# A nanobody against adenosylcobinamide kinase

The target is adenosylcobinamide kinase from Thermoanaerobacteraceae, an enzyme of vitamin B12 biosynthesis. Its site consists mostly of helices and loops.

Target sequence: MVSGYRRELHPLGHKEDSLFPRVKAGLNHFILVTGGARSGKSRFAESLLREEPEVLYLATAVITDAEMEERIKAHRSRRPRHWRTLEEPEELLRVLEQVPSDRALLLDCLGIWVSNLLVAGREAKEIEEQARELVAALRQREGRTVVVTSEVGMGLVPTSASGRVYRDLLGSINQMLAQAADMAYLVVCGLPVQIKP

Starting nanobody: QLQLVESGGGLVQPGGSLRLSCEASGFIISEYMTYWYRQAPGKQRELVAFISTGGGTKYADSVKGRFTISRDNAKNTVYLQMNSLRPEDTAIYYCVTRRIEGPDLPIYWGKGTPVTVSS

In silico complex, binder last:
Amino acid sequence: MVSGYRRELHPLGHKEDSLFPRVKAGLNHFILVTGGARSGKSRFAESLLREEPEVLYLATAVITDAEMEERIKAHRSRRPRHWRTLEEPEELLRVLEQVPSDRALLLDCLGIWVSNLLVAGREAKEIEEQARELVAALRQREGRTVVVTSEVGMGLVPTSASGRVYRDLLGSINQMLAQAADMAYLVVCGLPVQIKP
Amino acid sequence: QLQLVESGGGLVQPGGSLRLSCEASGFIISEYMTYWYRQAPGKQRELVAFISTGGGTKYADSVKGRFTISRDNAKNTVYLQMNSLRPEDTAIYYCVTRRIEGPDLPIYWGKGTPVTVSS
Repeated sequence: MVSGYRRELHPLGHKEDSLFPRVKAGLNHFILVTGGARSGKSRFAESLLREEPEVLYLATAVITDAEMEERIKAHRSRRPRHWRTLEEPEELLRVLEQVPSDRALLLDCLGIWVSNLLVAGREAKEIEEQARELVAALRQREGRTVVVTSEVGMGLVPTSASGRVYRDLLGSINQMLAQAADMAYLVVCGLPVQIKP
Repeated sequence: QLQLVESGGGLVQPGGSLRLSCEASGFIISEYMTYWYRQAPGKQRELVAFISTGGGTKYADSVKGRFTISRDNAKNTVYLQMNSLRPEDTAIYYCVTRRIEGPDLPIYWGKGTPVTVSS
């Protein structure tokens, strides 16, 4: 079954009430976007936030000093939705503690984040534990939250041990993300395919 | 055999200079992103410097202006020139490479080269 649910609620299934205030479920506020390299997944993820008045763009890629200077210059020229950019390659939980829960968020990308932690020498089990905490924190956010990750399991099996560790670890983390998300998309050839609900 | 070998570490006085080398064997280093990390006793590893496949660089704020990362493709080596060294730069320095394109996304870690800055 591709999707059996049009609405997600807390476990009871009735409309949300004030007895136990909760992060709204089933309102499509946690959206997972996955895809292969050069699939167009980041562009699609950005389009999901086009109507938000303010967006925090949280980048996990290491941004060169020259690239940072260009982004500073471009900041004042255009950002029709007041997008703010932060770079954090490793400490995503710490950043989420400092960001308003109701601020729209684009997290791009968890595939790079996992690789950053492996490069930093973190063990796979530790990374999985941090990912679990991160997924819980993302789920608790009240603002529209779009998370970009990478699909790396549909290609050739890597010949290096570290490549195989990355592939397996990210696949496991992507399952955690998809389970927590309200919606999920696979972007192929620039085209989104909704895979959840 | 695929490996990274760091060299150039040692004991140096505050204000001194060292040049670390990270030589790749079994792969072409310019096809990889290269990082220098350091780890002081009892601390987590921290990024010090980075060079992309295209030659773009980034530095930690604590070393900006004092350290320079560079790549020599003919020698298949990435360097970290460390000037104006301070006692807080004391750490084991690790070279790490990552390839982000292709069917195999390997990460290679060097074993580290110790740097001690003390008066």

All structures and binding effects here are computed predictions; none is measured. Numbering runs sequentially along each chain, not by an antibody scheme, and residues belong to the binder unless marked as the target's.

At the start, CDR2 lies by target Val62 and Asp65, residues from CDR1, CDR3 and the framework surround target Val119, and CDR3 extends toward target Pro158 and Tyr166. Each round builds on, and is compared with, the baseline: the best design so far.

## The CDR3 and CDR2 loops

Does P106E+I107L confer improved recognition of the target? No, predicted recognition worsens greatly, and the baseline stands. Pro106 only grazes target Ser160 and Ser162, whereas Ile107 packs against target Leu118 and Val119 and hydrogen-bonds through its backbone to target Ser162. The variant cannot be placed reliably, so the new charge, the altered branching or both could be responsible.

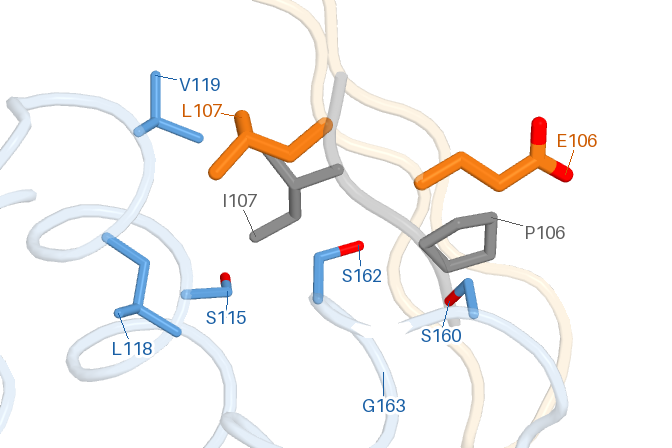
P106E+I107L near target Leu118, Val119, Ser160 and Ser162, with old side chains gray, new ones orange and target residues blue. Here and below, any dashes link polar atoms that lie close in one sampled model; the description keeps to bonds found in a majority of the models.

Can you tell whether Y59W+E101F improves affinity for the target? No improvement is predicted: affinity drops, and the pair is set aside. In the baseline, Tyr59 brushes target Asp65 and Glu101 forms a salt bridge with target Arg38. Phenylalanine cannot make that bridge, but with no dependable model of the variant, the cause remains open.

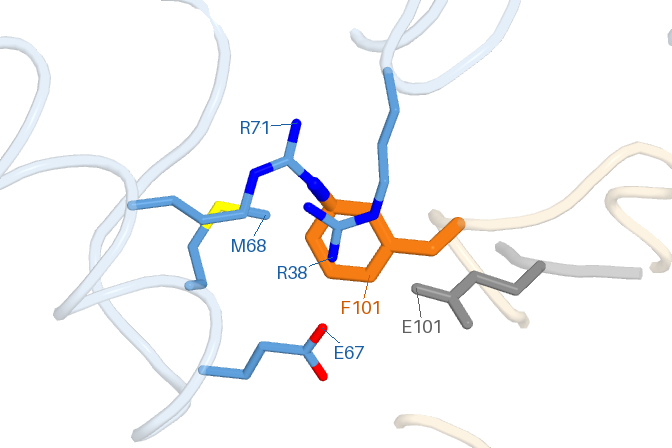
E101F with target Arg38, Glu67, Met68 and Arg71.

Is binding diminished in the S52H+P106L variant? No, predicted binding is enhanced, and this becomes the baseline. Ser52 has no steady contact, while His52 lightly touches target Thr64 and Glu67. Leu106, like proline, merely skims target Ser160 and Ser162.

Elsewhere, Phe50 gains packing on target Ile63, and Leu105 gains packing on target Ser115 and a backbone hydrogen bond to target Ser162. Arg98 and Trp109 lose some contacts. The benefit may be indirect, and neither substitution can claim it alone.

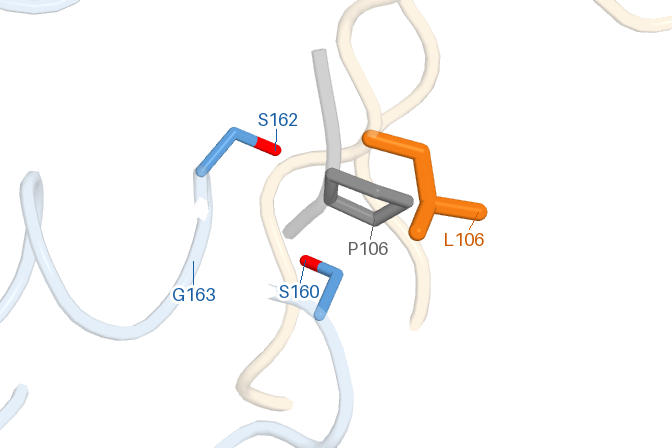
P106L with target Ser160, Ser162 and Gly163.

Does D104F+L105P improve recognition? Yes, modelled recognition improves, and both substitutions are carried forward. Asp104 rests on target Pro158 and Ser160 and hydrogen-bonds to target Thr159 and Ser160. Phe104 exchanges those bonds for packing against target Val152, Pro158, Gly163, Tyr166 and Arg167, a largely nonpolar surface that plausibly suits an aromatic ring.

Pro105 retains leucine's packing on target Ser115 and Tyr166 and its backbone bond to target Ser162, but not those to target Ser160 and Gly163. Proline may also stiffen the loop, in which Pro103 now meets target Val152.

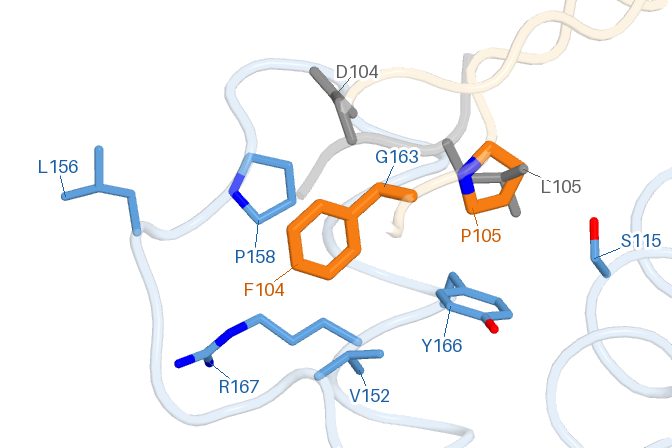
D104F+L105P with target Ser115, Val152, Pro158, Tyr166 and Arg167.

## Around the target helix at Ser115 and Val119

Would G56S+V96S raise affinity for the target? No, predicted affinity drops sharply, leaving the baseline unchanged. Gly56 just reaches target Thr64 and Val96 packs against target Val119, but neither serine holds a contact. The binder shifts, breaking the hydrogen bonds from Tyr37 to target Glu90 and from Thr57 to target Asp65. Lost nonpolar packing or the loss of glycine's backbone freedom could explain this.

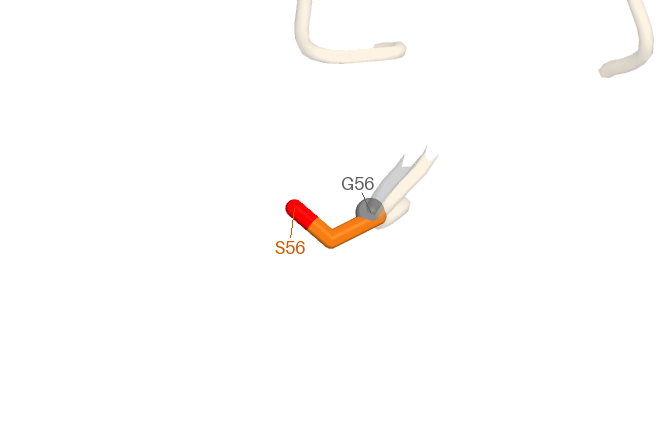
G56S, with the old binder laid onto the new pose and no target residue near enough to draw.

Is binding diminished by V96D+R98N? Yes, computed binding is greatly diminished, and neither substitution is kept. Val96 and Arg98 both lie against target Val119, and the arginine hydrogen-bonds to target Ser115 and Asn116. No trustworthy pose emerges for the variant. Aspartate would probably be costly to bury beside a valine, and asparagine may be too short to replace arginine.

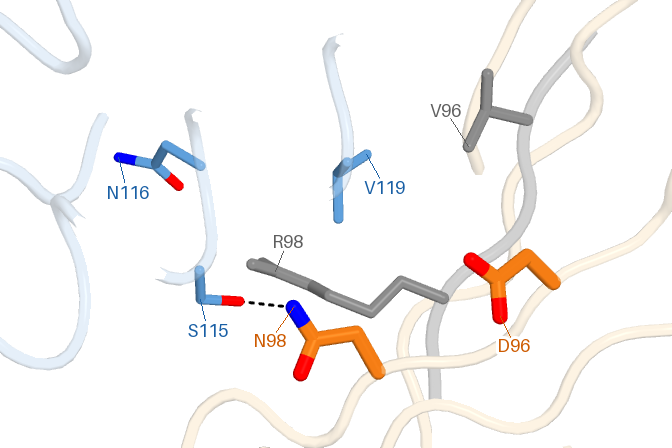
V96D+R98N with target Ser115, Asn116 and Val119.

Does R98K+I100W confer better recognition? Yes, predicted recognition improves, giving a new baseline. Lys98 keeps the hydrogen bond to target Ser115 and the packing on target Val119, though not the bond to target Asn116. Where Ile100 has no lasting contact, Trp100 packs against target Ser115 and Tyr166. The broad indole ring is a plausible contributor, although it is not tested alone.

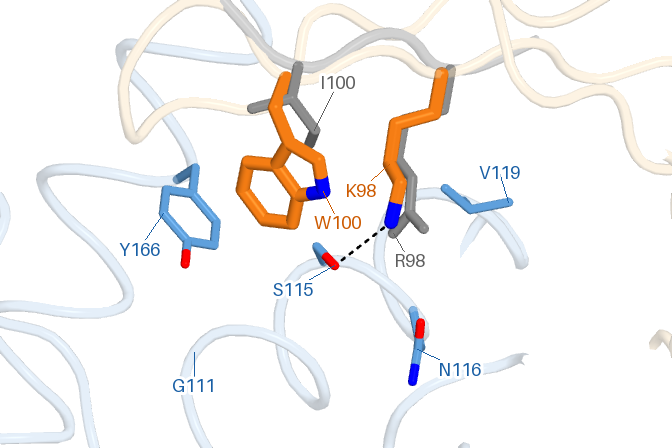
R98K+I100W with target Ser115, Asn116, Val119 and Tyr166.

Could you say whether E101T+I107N improves affinity? Predicted affinity falls steeply, so the baseline holds. Thr101 loses glutamate's faint touch on target Ser160. Asn107 keeps the backbone bond and packing at target Ser162 but gives up isoleucine's contacts with target Leu118 and Val119. The pose moves, and Phe50 and Thr57 lose their contacts with target Val62 and Asp65. A polar amide seems a poor partner for this hydrophobic helix face.

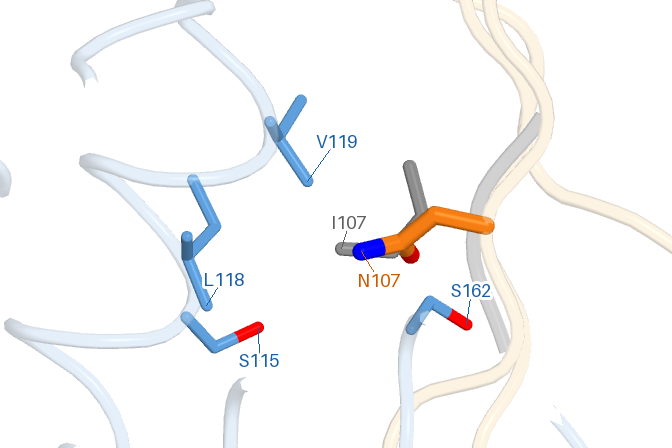
I107N with target Ser115, Leu118, Val119 and Ser162.

Is binding weakened in the K98Y+I107P variant? Yes, it is predicted to be much weaker, and the pair is dropped. The variant's placement is uncertain, so any explanation is inference. Tyrosine may not fit where flexible Lys98 meets target Ser115 and Val119, and proline may distort the stretch where Ile107 meets target Leu118, Val119 and Ser162.

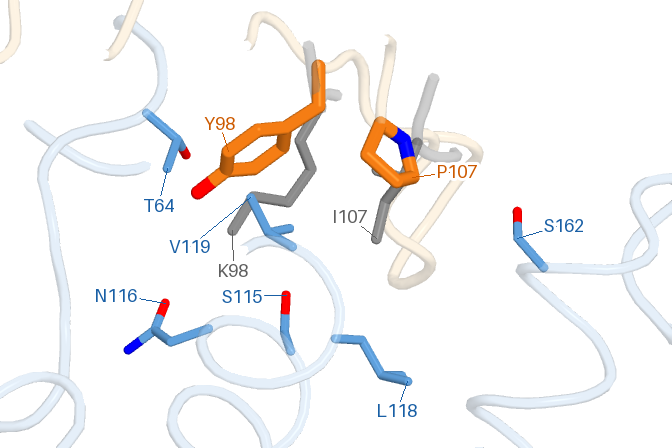
K98Y+I107P with target Ser115, Leu118, Val119 and Ser162.

## The CDR3 tip and the other loops

Does P105L+L106N improve recognition of the target? No, modelled recognition is far worse, and the baseline remains. Leu105 keeps proline's contacts and adds a backbone bond to target Gly163, while Asn106 turns a light touch on target Ser160 into a hydrogen bond. Phe104, however, leaves target Val152, Gly163 and Tyr166, gaining only target Leu156. The added hydrogen bonds apparently do not repay the disturbed packing.

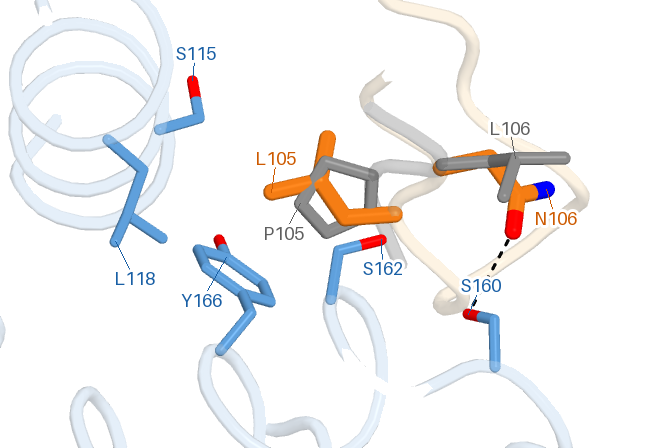
P105L+L106N with target Ser115, Ser160, Ser162 and Tyr166.

Would Y35F+F104N improve this binder's affinity? No, computed affinity drops, and neither substitution is retained. Phe35 keeps tyrosine's packing on target Val119 and adds target Ile63. Asn104 holds target Pro158, Gly163 and Tyr166 but loses target Val152 and Arg167, while Phe50 and Thr57 also lose contacts. The smaller, polar side chain probably covers this surface less well than a ring.

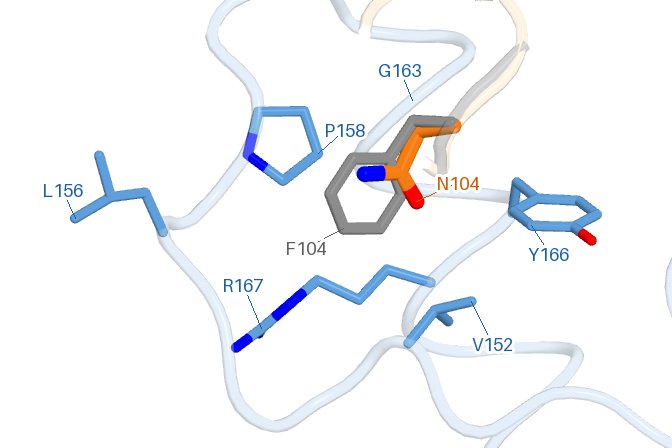
F104N with target Val152, Pro158, Gly163, Tyr166 and Arg167.

Is binding diminished by Y59K+E101H? No, predicted binding is about the same, and the baseline is not replaced. Lys59 brushes target Asp65 as tyrosine does, His101 loses a marginal contact with target Ser160, and Lys58 picks up target Ile63. Both substituted positions appear peripheral in this baseline, where Glu101 no longer bridges to target Arg38.

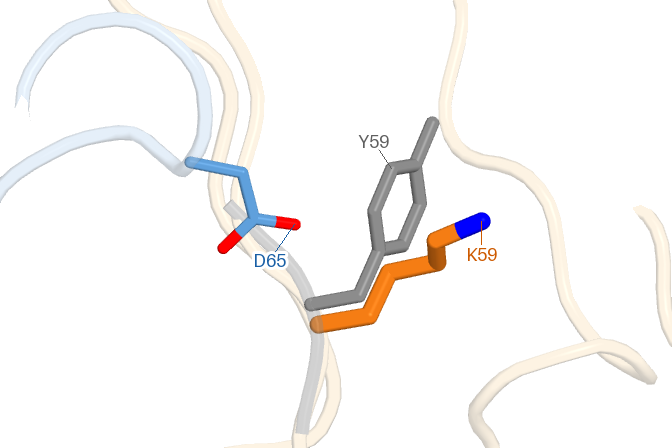
Y59K beside target Asp65.

Does P103A+L106I confer improved recognition? No, predicted recognition is essentially unaffected, and the baseline stays. Ala103 packs against target Val152 just as proline does, and Ile106 skims target Ser160 and Ser162 just as leucine does. Both exchanges preserve nonpolar character, which may be why they are tolerated.

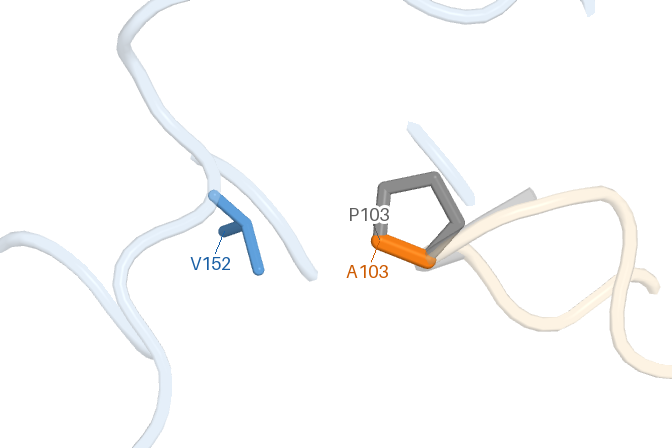
P103A beside target Val152.

Can you tell whether Y35F+F104P raises affinity? Expected affinity drops a long way, and the pair is discarded. In the baseline, Tyr35 rests on target Val119 and Phe104 spans the patch around target Pro158 and Tyr166. The variant yields no reliable complex. Since Y35F also appears in the milder Y35F+F104N loss, proline seems less suitable than asparagine at 104, perhaps because it constrains the backbone.

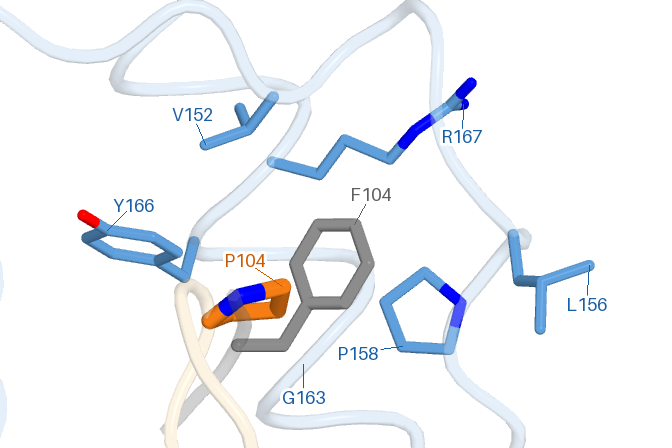
F104P with target Val152, Pro158, Gly163, Tyr166 and Arg167.

## From target Val62 across to target Arg167

Is binding diminished in the F50L+V96L variant? Yes, modelled binding is diminished, so the baseline is kept. Phe50 packs against target Val62, which Leu50 scarcely reaches. Leu96 still meets target Val119, and His52 and Trp109 gain some packing, but Trp109 loses its hydrogen bonds to the backbone of target Leu118 and Val119. Reduced coverage at 50 or crowding at 96 could account for the decline.

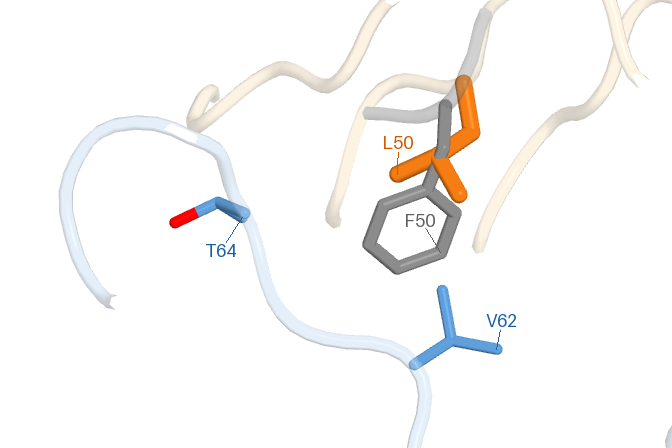
F50L with target Val62 and Thr64.

Does G56R+F104D bring better recognition? No, predicted recognition worsens greatly, and neither substitution is adopted. Arg56 replaces glycine's slight contact with target Thr64 with a salt bridge to target Glu69. Asp104 forms another with target Arg167 but lacks the ring's packing on target Val152, Gly163 and Tyr166. The binder shifts, and Thr57 loses its backbone bond to target Asp65. The new charge pairs seem unable to offset these losses.

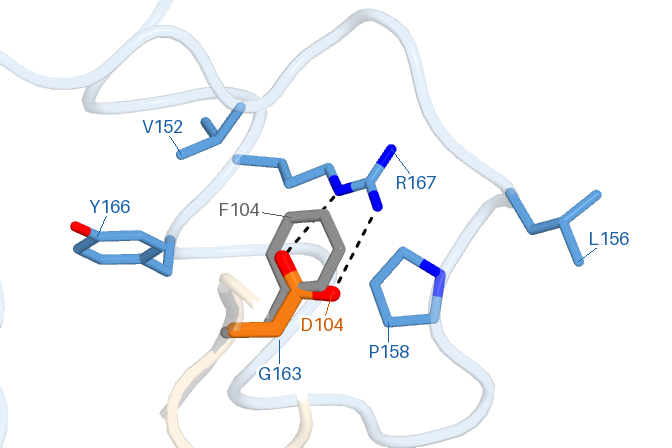
F104D with target Val152, Pro158, Gly163, Tyr166 and Arg167.

Would F104D+L106D improve affinity for the target? No, predicted affinity is far lower, and the baseline stands. The pair removes the ring lying against target Pro158 and Tyr166 and the leucine beside target Ser160 and Ser162. The new contacts cannot be modelled with confidence, but neighbouring carboxylates may repel each other and resist shedding water against a largely nonpolar patch.

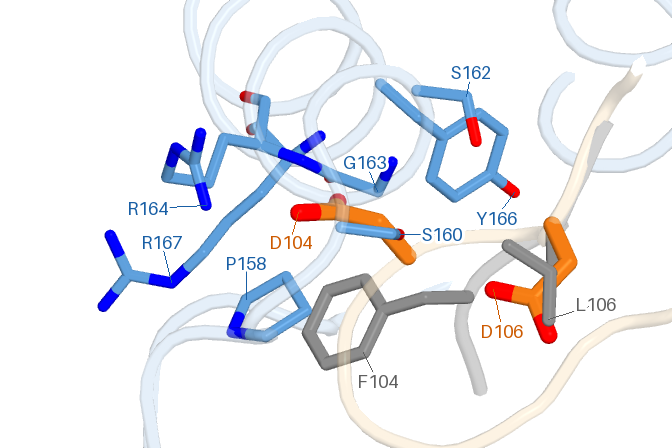
F104D+L106D laid onto the earlier design's pose, with target Pro158, Ser160, Ser162, Tyr166 and Arg167.

## The whole interface

The best design overall carries S52H+R98K+I100W+D104F+L105P+P106L. It is predicted to bind far better than the starting nanobody, and its interface is modelled with confidence.

Final sequence: QLQLVESGGGLVQPGGSLRLSCEASGFIISEYMTYWYRQAPGKQRELVAFIHTGGGTKYADSVKGRFTISRDNAKNTVYLQMNSLRPEDTAIYYCVTKRWEGPFPLIYWGKGTPVTVSS

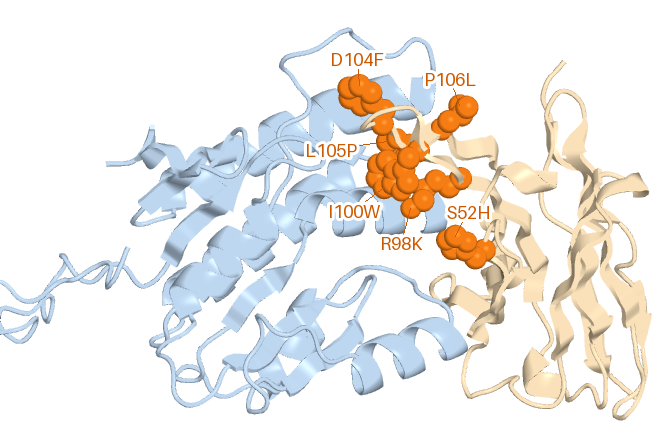
The final complex, with the target pale blue, the binder pale orange and side chains that differ from the start as orange spheres.

Because substitutions come in pairs, preferences at single positions are inferences. The predictions favor nonpolar packing around target Val119, supplied by Tyr35, Tyr37, Val96 and Ile107. Beside them, Trp109 hydrogen-bonds to the helix backbone, and a long, flexible lysine or arginine at 98 reaches target Ser115.

They also favor aromatic cover around target Tyr166, from Trp100 and Phe104 with Pro105 alongside. Proline or alanine serves at 103, and leucine or isoleucine at 106. On the other flank, the favored design keeps Phe50 on target Val62, the Thr57 backbone bond and Lys64 salt bridge to target Asp65, Lys58 paired with target Glu87, and Tyr37 bonded to target Glu90. Positions 59 and 101 allow some variation.

The predictions disfavor variants with polar or charged side chains at 96, 104, 106 or 107, proline at 104 or 107, or a replacement for Gly56. Even leucine at 50, 96 or 107 appears only in poorer variants. Above all, they argue against giving up hydrophobic packing for an extra hydrogen bond or salt bridge.